# Mutating a nanobody against ribosomal protein L9

The target was 50S ribosomal protein L9 from Pseudovibrio, possibly a single domain of it: MAAKMKIEILKRTVCGGEPVAPGDVVNASEKDAKFLINMKKAETTTRRVGKAKAGEKPKEEDEPAGD

The starting nanobody, numbered sequentially along the chain, was: QVQLQESGGGLVQAGGSLRLSCAASERLSDDAAVGWFRQGPGKEREFAAAIRVEVGRTYYADSVKGRFTISRDNDKNTVYLQMNSLKPDDTAVYYCAASQEILVRSELNVNGFAYWGQGTQVTVSS

Modelled complex:
């Protein structure tokens, strides 16, 4: 069974054959997610899946930075 | 080369508020992150807050979460740190820092940021 990882897009790219934009949260295959994370185009997230809305003020993220 | 200038520091009573500003000498890249770090007397410089400039995603240290709010105004090349409910332990020199390259969450530390301001003193009296 292919595992999925929930990621937030950091840089405009393609994921699973679909264009994705900074701020989008998607479920991706483990392979696609690891590739994008290694390229610094995505990171793991606990946020809900969805597209970033144009013109909306960004919401605060509580997650602390790592050491 | 990007230069950063902090302002807004000062002396404030415990429970009070201050708003710090960090002005960049030019528009930062779409990949940029800006962070605030602080160094109290006899302590190491520590992360307080960061924002991804393009999307506005924010990150906070547990010690300031709920009291500090980081925000940005990209038209003015400026990032702000609103500090509320200040405590004497918040007394520190506050530094603005920036990266022109994407920093992942684990890189939001003193070693990940390439450009640093001179710092502004915040003193919270009891």

All structures and binding outcomes here were computed, not measured.

## CDR3 positions 105, 108 and 109

With the first mutation, L108Q, the predicted interaction was weaker than that of the starting design. Neither nanobody could be placed reliably on the target, so no contacts explained the cost of trading leucine for a polar amide.

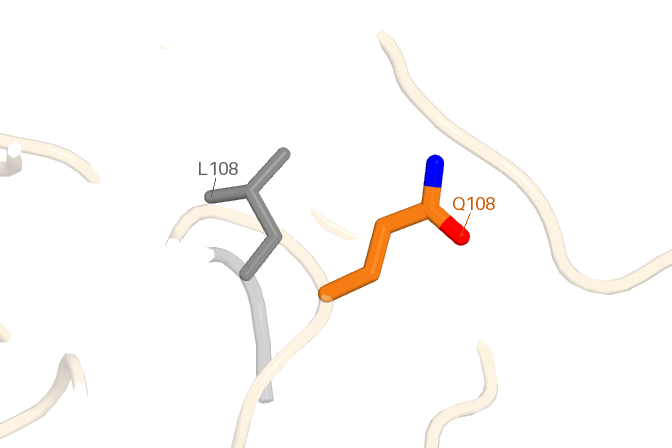
L108Q, with the old binder laid onto the new pose, the old side chain gray and the new one orange; target residues, blue in close-ups, were too distant to draw. These views use one predicted model apiece and draw its polar contacts as dashes; some don't hold up in repeat predictions, and the text doesn't count them.

For N109T, the computed binding stayed about level. Threonine kept the position small and polar, but the binding geometry remained uncertain, and the starting design was still the running best.

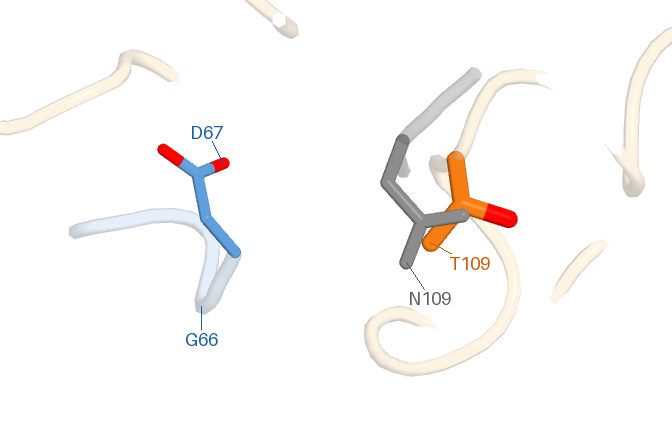
N109T, with target residues Gly66 and Asp67.

In this model, L108E appeared to leave the nanobody worse at binding, again without a trustworthy pose. Since neutral glutamine had also done poorly, the loss of leucine seemed a likelier cause than the added negative charge alone.

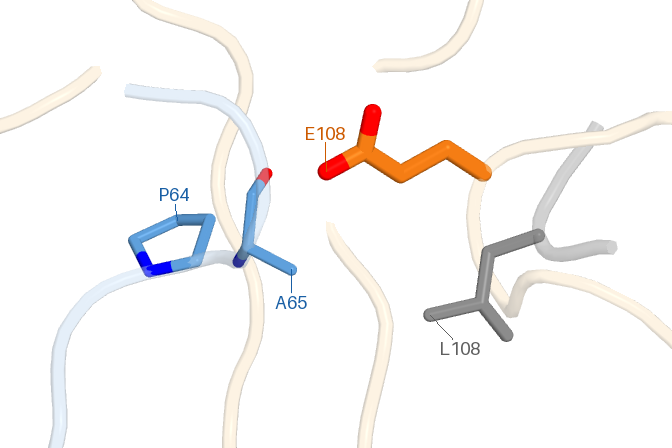
L108E, with the old binder laid onto the new pose and target residues Pro64 and Ala65.

R105L was predicted to weaken binding. It replaced a long, positively charged side chain with a shorter hydrophobic one. The charge may have mattered, but neither structure was dependable enough to identify a partner on the target.

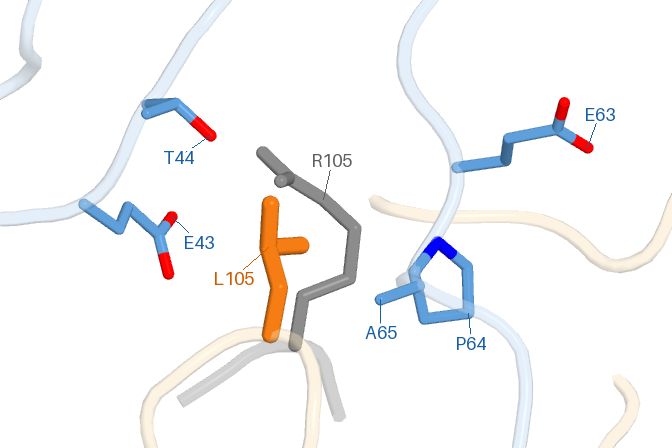
R105L, with target residues Glu43, Thr44, Glu63, Pro64 and Ala65.

The L108G candidate came out as a predicted regression from the running best, with no reliable contacts to interpret. Glutamine, glutamate and glycine had all fallen short of leucine, suggesting that its hydrophobic bulk was useful. The starting sequence stayed in place.

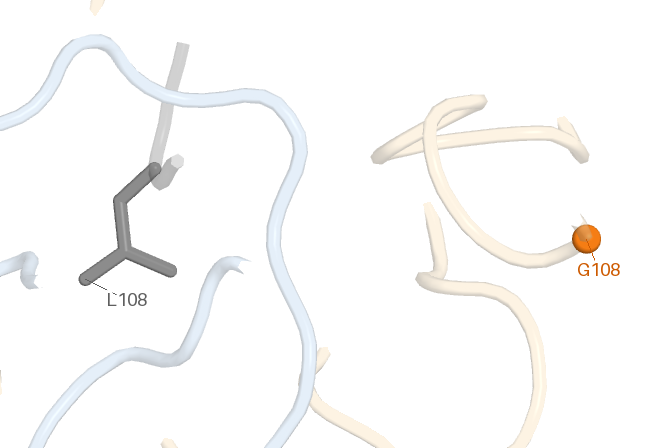
L108G, with the old binder laid onto the new pose and no target residue near enough to draw.

## CDR2 positions 57 and 59

Due to Y59F, the modelled interaction was greatly reinforced, and this candidate became the running best. The nanobody now had a credible pose, yet Phe59 only grazed target Asp62, too little to explain so large a gain. Removing the tyrosine hydroxyl may have made the ring easier to accommodate near this acidic target loop, though there was no reliable earlier pose to check that against.

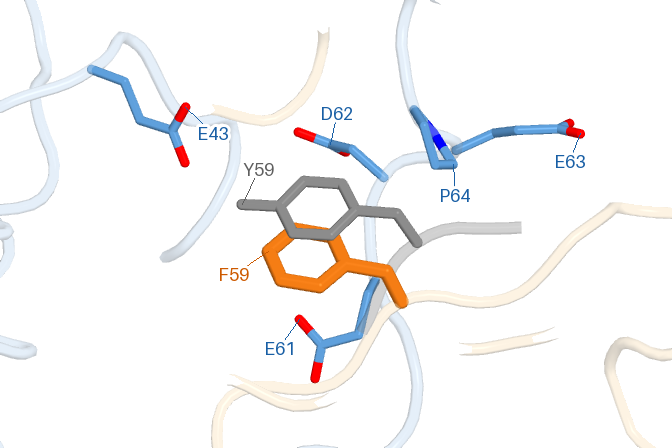
Y59F, with target residues Glu43, Glu61, Asp62, Glu63 and Pro64.

Adding R57V sent predicted binding downward. Binder Arg57 had formed a salt bridge with target Glu8 and rested against target Arg47 despite their like charges. Valine still touched Glu8 and Arg47 but could not form the bridge. Binder Val55 gained contact with target Gly23, and binder Val104 with target Lys40 and Glu43. The charge pair was apparently worth more than this extra packing and any relief from repulsion, and Arg57 was kept.

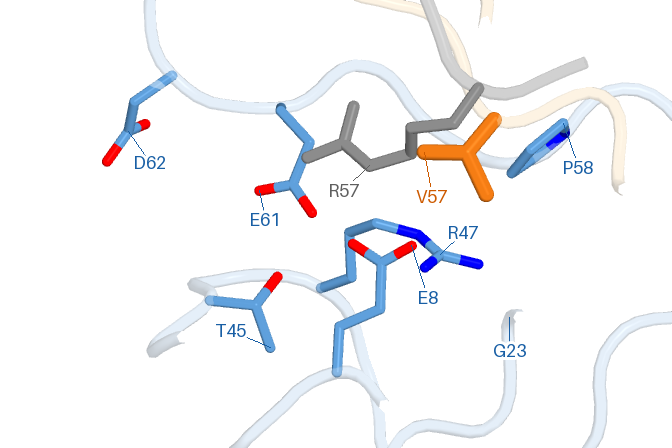
R57V, with target residues including Glu8, Gly23 and Arg47.

## CDR3 positions 102 to 106

S106I appeared to leave the modelled nanobody far worse at binding. Ser106 had only brushed target Gly66, but with isoleucine the complex lost its well-defined arrangement. That faint contact did not explain the drop; serine may instead have supported the shape of CDR3.

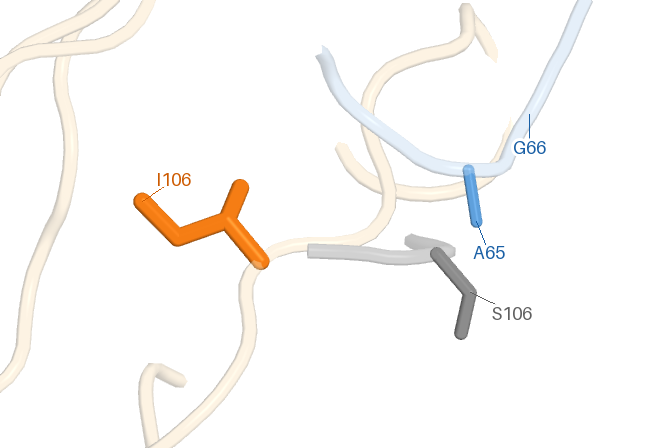
S106I laid onto the earlier design's pose, with target residues Ala65 and Gly66.

In the computational screen, S106F was predicted to weaken binding sharply. The light touch on target Gly66 again gave way to an uncertain pose. Both replacements were larger and lacked a hydroxyl, so size and polarity could not be separated as causes. The running best still carried only Y59F.

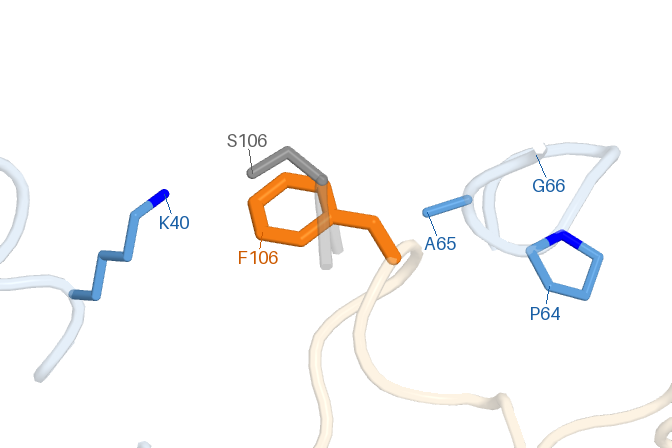
S106F, with target residues Lys40, Pro64, Ala65 and Gly66.

V104T was a predicted improvement on the running best and was carried forward. Val104 had made only glancing contact with target Leu10, Lys40 and Glu43, whereas Thr104 settled against Lys40. Threonine has nearly the shape of valine with a hydroxyl in place of a methyl, which plausibly suited these charged neighbours. The gain may also have come from further away: binder Arg57 added a salt bridge to target Glu63, and binder Phe47 and Phe59 came to rest on target Gly66 and Ala65, respectively.

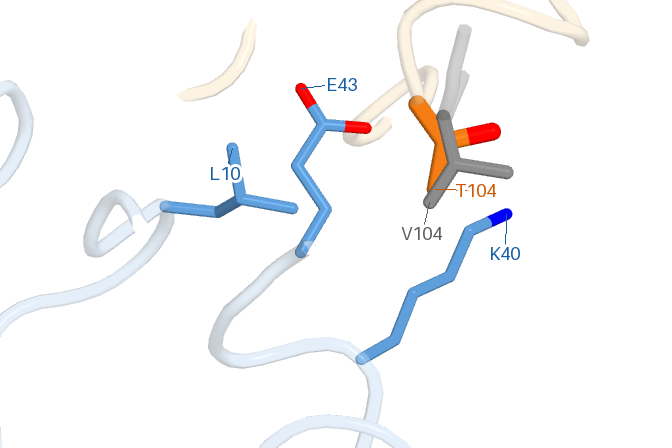
V104T, with target residues Leu10, Lys40 and Glu43.

Due to R105G, the predicted interaction was severely undermined. Binder Arg105 had lain against target Glu43 and Glu63 and formed salt bridges with them. It had also hydrogen bonded to the backbone of target Thr44 and Pro64, while its own backbone bonded to Glu43 and the Gly66 backbone. With glycine, no dependable pose remained, probably because a charged anchor had gone and perhaps because the loop was looser.

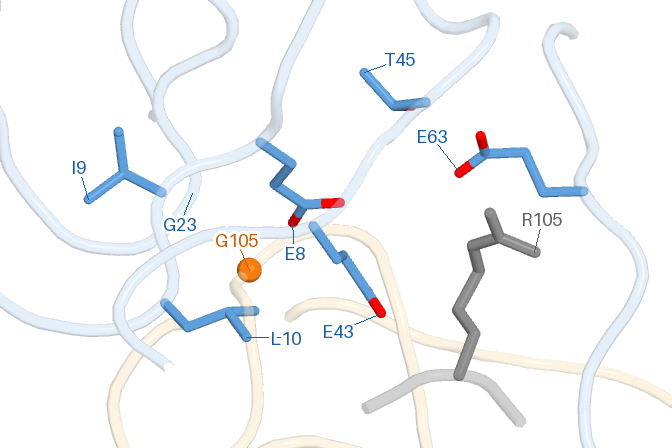
R105G laid onto the earlier design's pose, with target residues including Glu43, Thr45 and Glu63.

For R105K, predicted binding showed no real movement. Lysine preserved the salt bridges to target Glu43 and Glu63 and the hydrogen bonds to Glu43 and Thr44. Those to target Pro64 and Gly66 disappeared, while binder Leu108 gained contact with target Ala65. Taken with the leucine and glycine candidates, this suggested that a positive charge on a long side chain mattered more than arginine's extra hydrogen bonding. The running best kept Arg105.

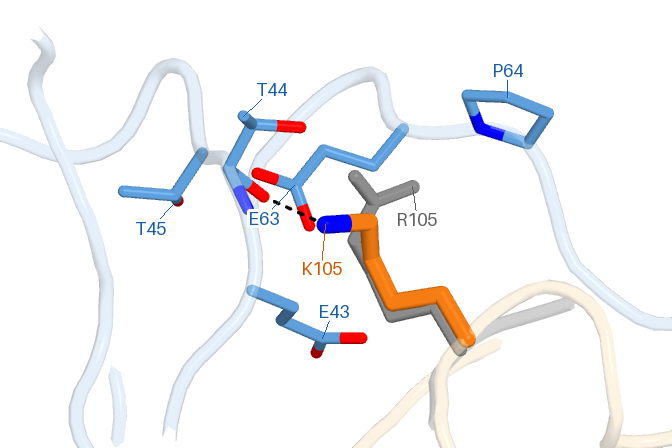
R105K, with target residues Glu43, Thr44, Thr45, Glu63 and Pro64.

In this model, I102W appeared to make the nanobody a much poorer binder. Ile102 had nestled against target Leu10 and Lys11, with its backbone hydrogen bonded to target Lys40. The tryptophan candidate could not be positioned with confidence and was dropped. The large indole ring may not have fitted where isoleucine sat.

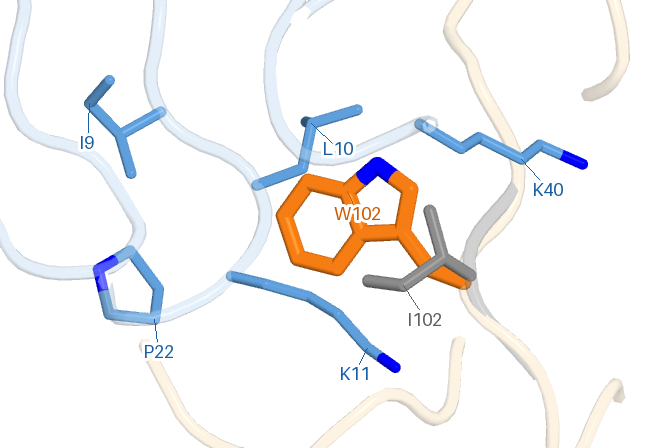
I102W laid onto the earlier design's pose, with target residues including Leu10, Lys11 and Lys40.

## CDR2 positions 53 and 55, CDR3 positions 106 and 109

V55S was predicted to strengthen binding, and it joined Y59F and V104T in the running best. Serine lay against target Pro22 just as valine had, so the visible differences were elsewhere. Neighbouring binder Glu54 gained a salt bridge with target Arg12 and contact with Pro22, while binder Phe47 lost its contact with target Gly66. The smaller, polar residue may have let CDR2 settle where Glu54 could reach its partner.

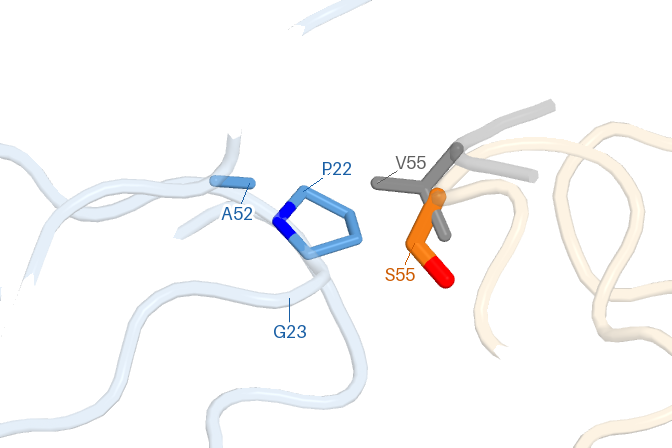
V55S, with target residues Pro22, Gly23 and Ala52.

N109T, tried again on this background, brought no appreciable predicted change from the running best and was not kept. Asn109 had leaned on target Asp67, and threonine touched Gly66 as well as Asp67. The added contact apparently counted for little.

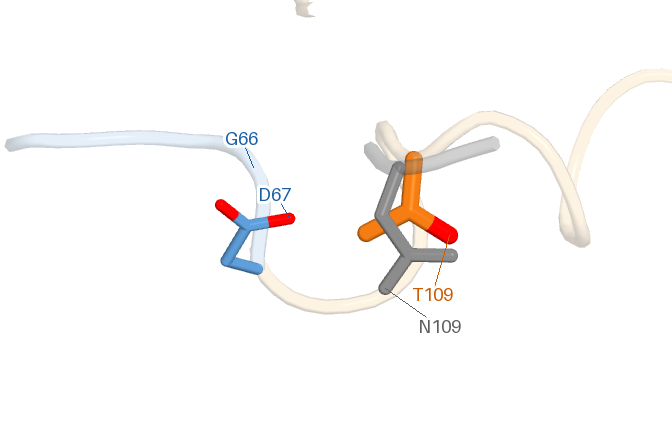
N109T in the Y59F/V104T/V55S background, with target residues Gly66 and Asp67.

With S106G, the computed interaction was heavily weakened. Ser106 had only skimmed target Asp67, yet the glycine candidate had no reliable placement. Crowding alone could not account for this position, since a smaller residue had now failed along with the larger ones. A more consistent inference was that serine's hydroxyl or backbone preferences helped hold CDR3 in shape beside Arg105.

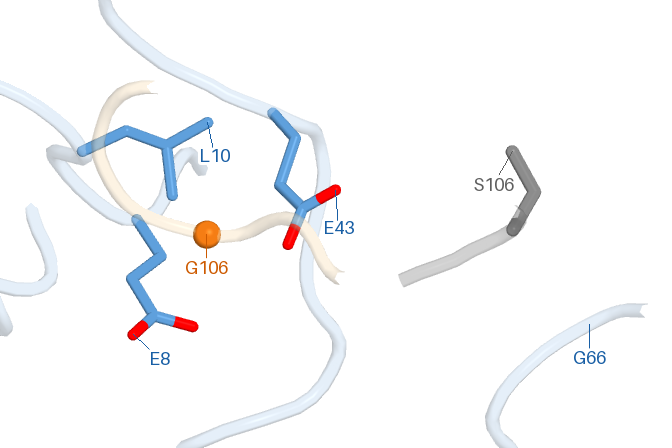
S106G laid onto the earlier design's pose, with target residues Glu8, Leu10, Glu43 and Gly66.

For V53W, predicted binding was essentially flat, and Val53 stayed. Neither valine nor tryptophan made persistent contact with the target, so the extra bulk presumably lay clear of the interface.

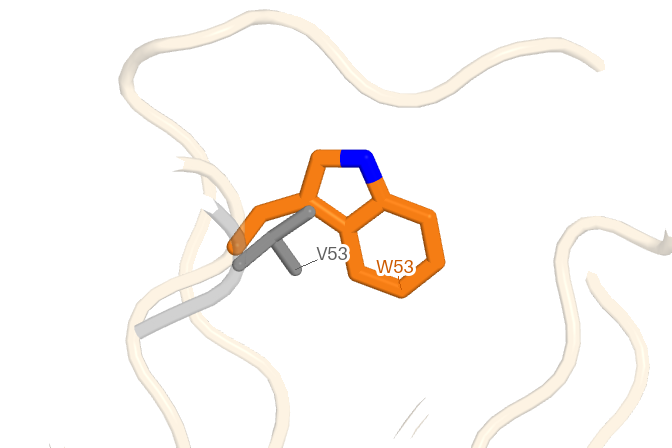
V53W, with no target residue near enough to draw.

## The interface as a whole

The best design overall was V55S/Y59F/V104T: QVQLQESGGGLVQAGGSLRLSCAASERLSDDAAVGWFRQGPGKEREFAAAIRVESGRTFYADSVKGRFTISRDNDKNTVYLQMNSLKPDDTAVYYCAASQEILTRSELNVNGFAYWGQGTQVTVSS

It was predicted to bind far better than the starting nanobody, although confidence in its modelled interface was only moderate.

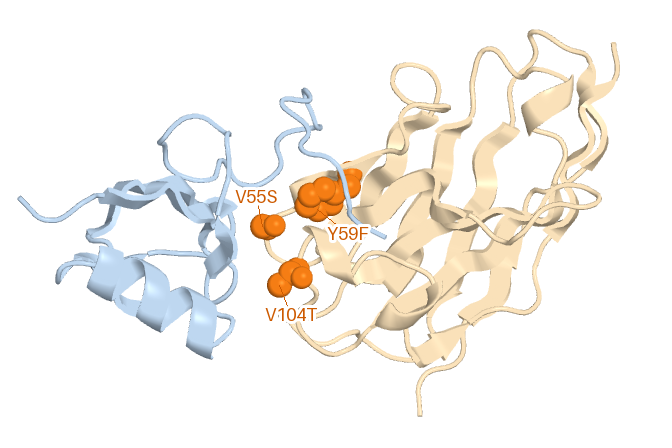
The final complex, with the target pale blue, the binder pale orange and the side chains changed by V55S/Y59F/V104T as orange spheres.

The predictions favored a binder that matched the target's mixed charges. On the target's acidic residues, binder Arg52 paired with Glu8 and Glu43, Arg57 with Glu8 and Glu63, and Arg105 with Glu43 and Glu63. Binder Asp31, Glu54 and Glu107 paired with target Lys11, Arg12 and Lys40, respectively. Of these binder positions, only 57 and 105 were tested: arginine did better than valine at 57, and either arginine or lysine served at 105.

Around those charges, the predictions favored isoleucine at binder position 102 against target Leu10 and Lys11, and leucine at 108 against target Ala65. Small polar residues were preferred to valine at 55, beside target Pro22, and at 104, beside target Lys40. Binder Phe59 and Ser106 were strongly favored despite little direct contact in the final model, while 53 and 109 tolerated the replacements tried.

The changes to avoid, by these predictions, were removing the positive charge at 57 or 105, putting tryptophan at 102, trading Leu108 for a polar residue or glycine, and replacing Ser106 with either a bulky hydrophobic residue or glycine.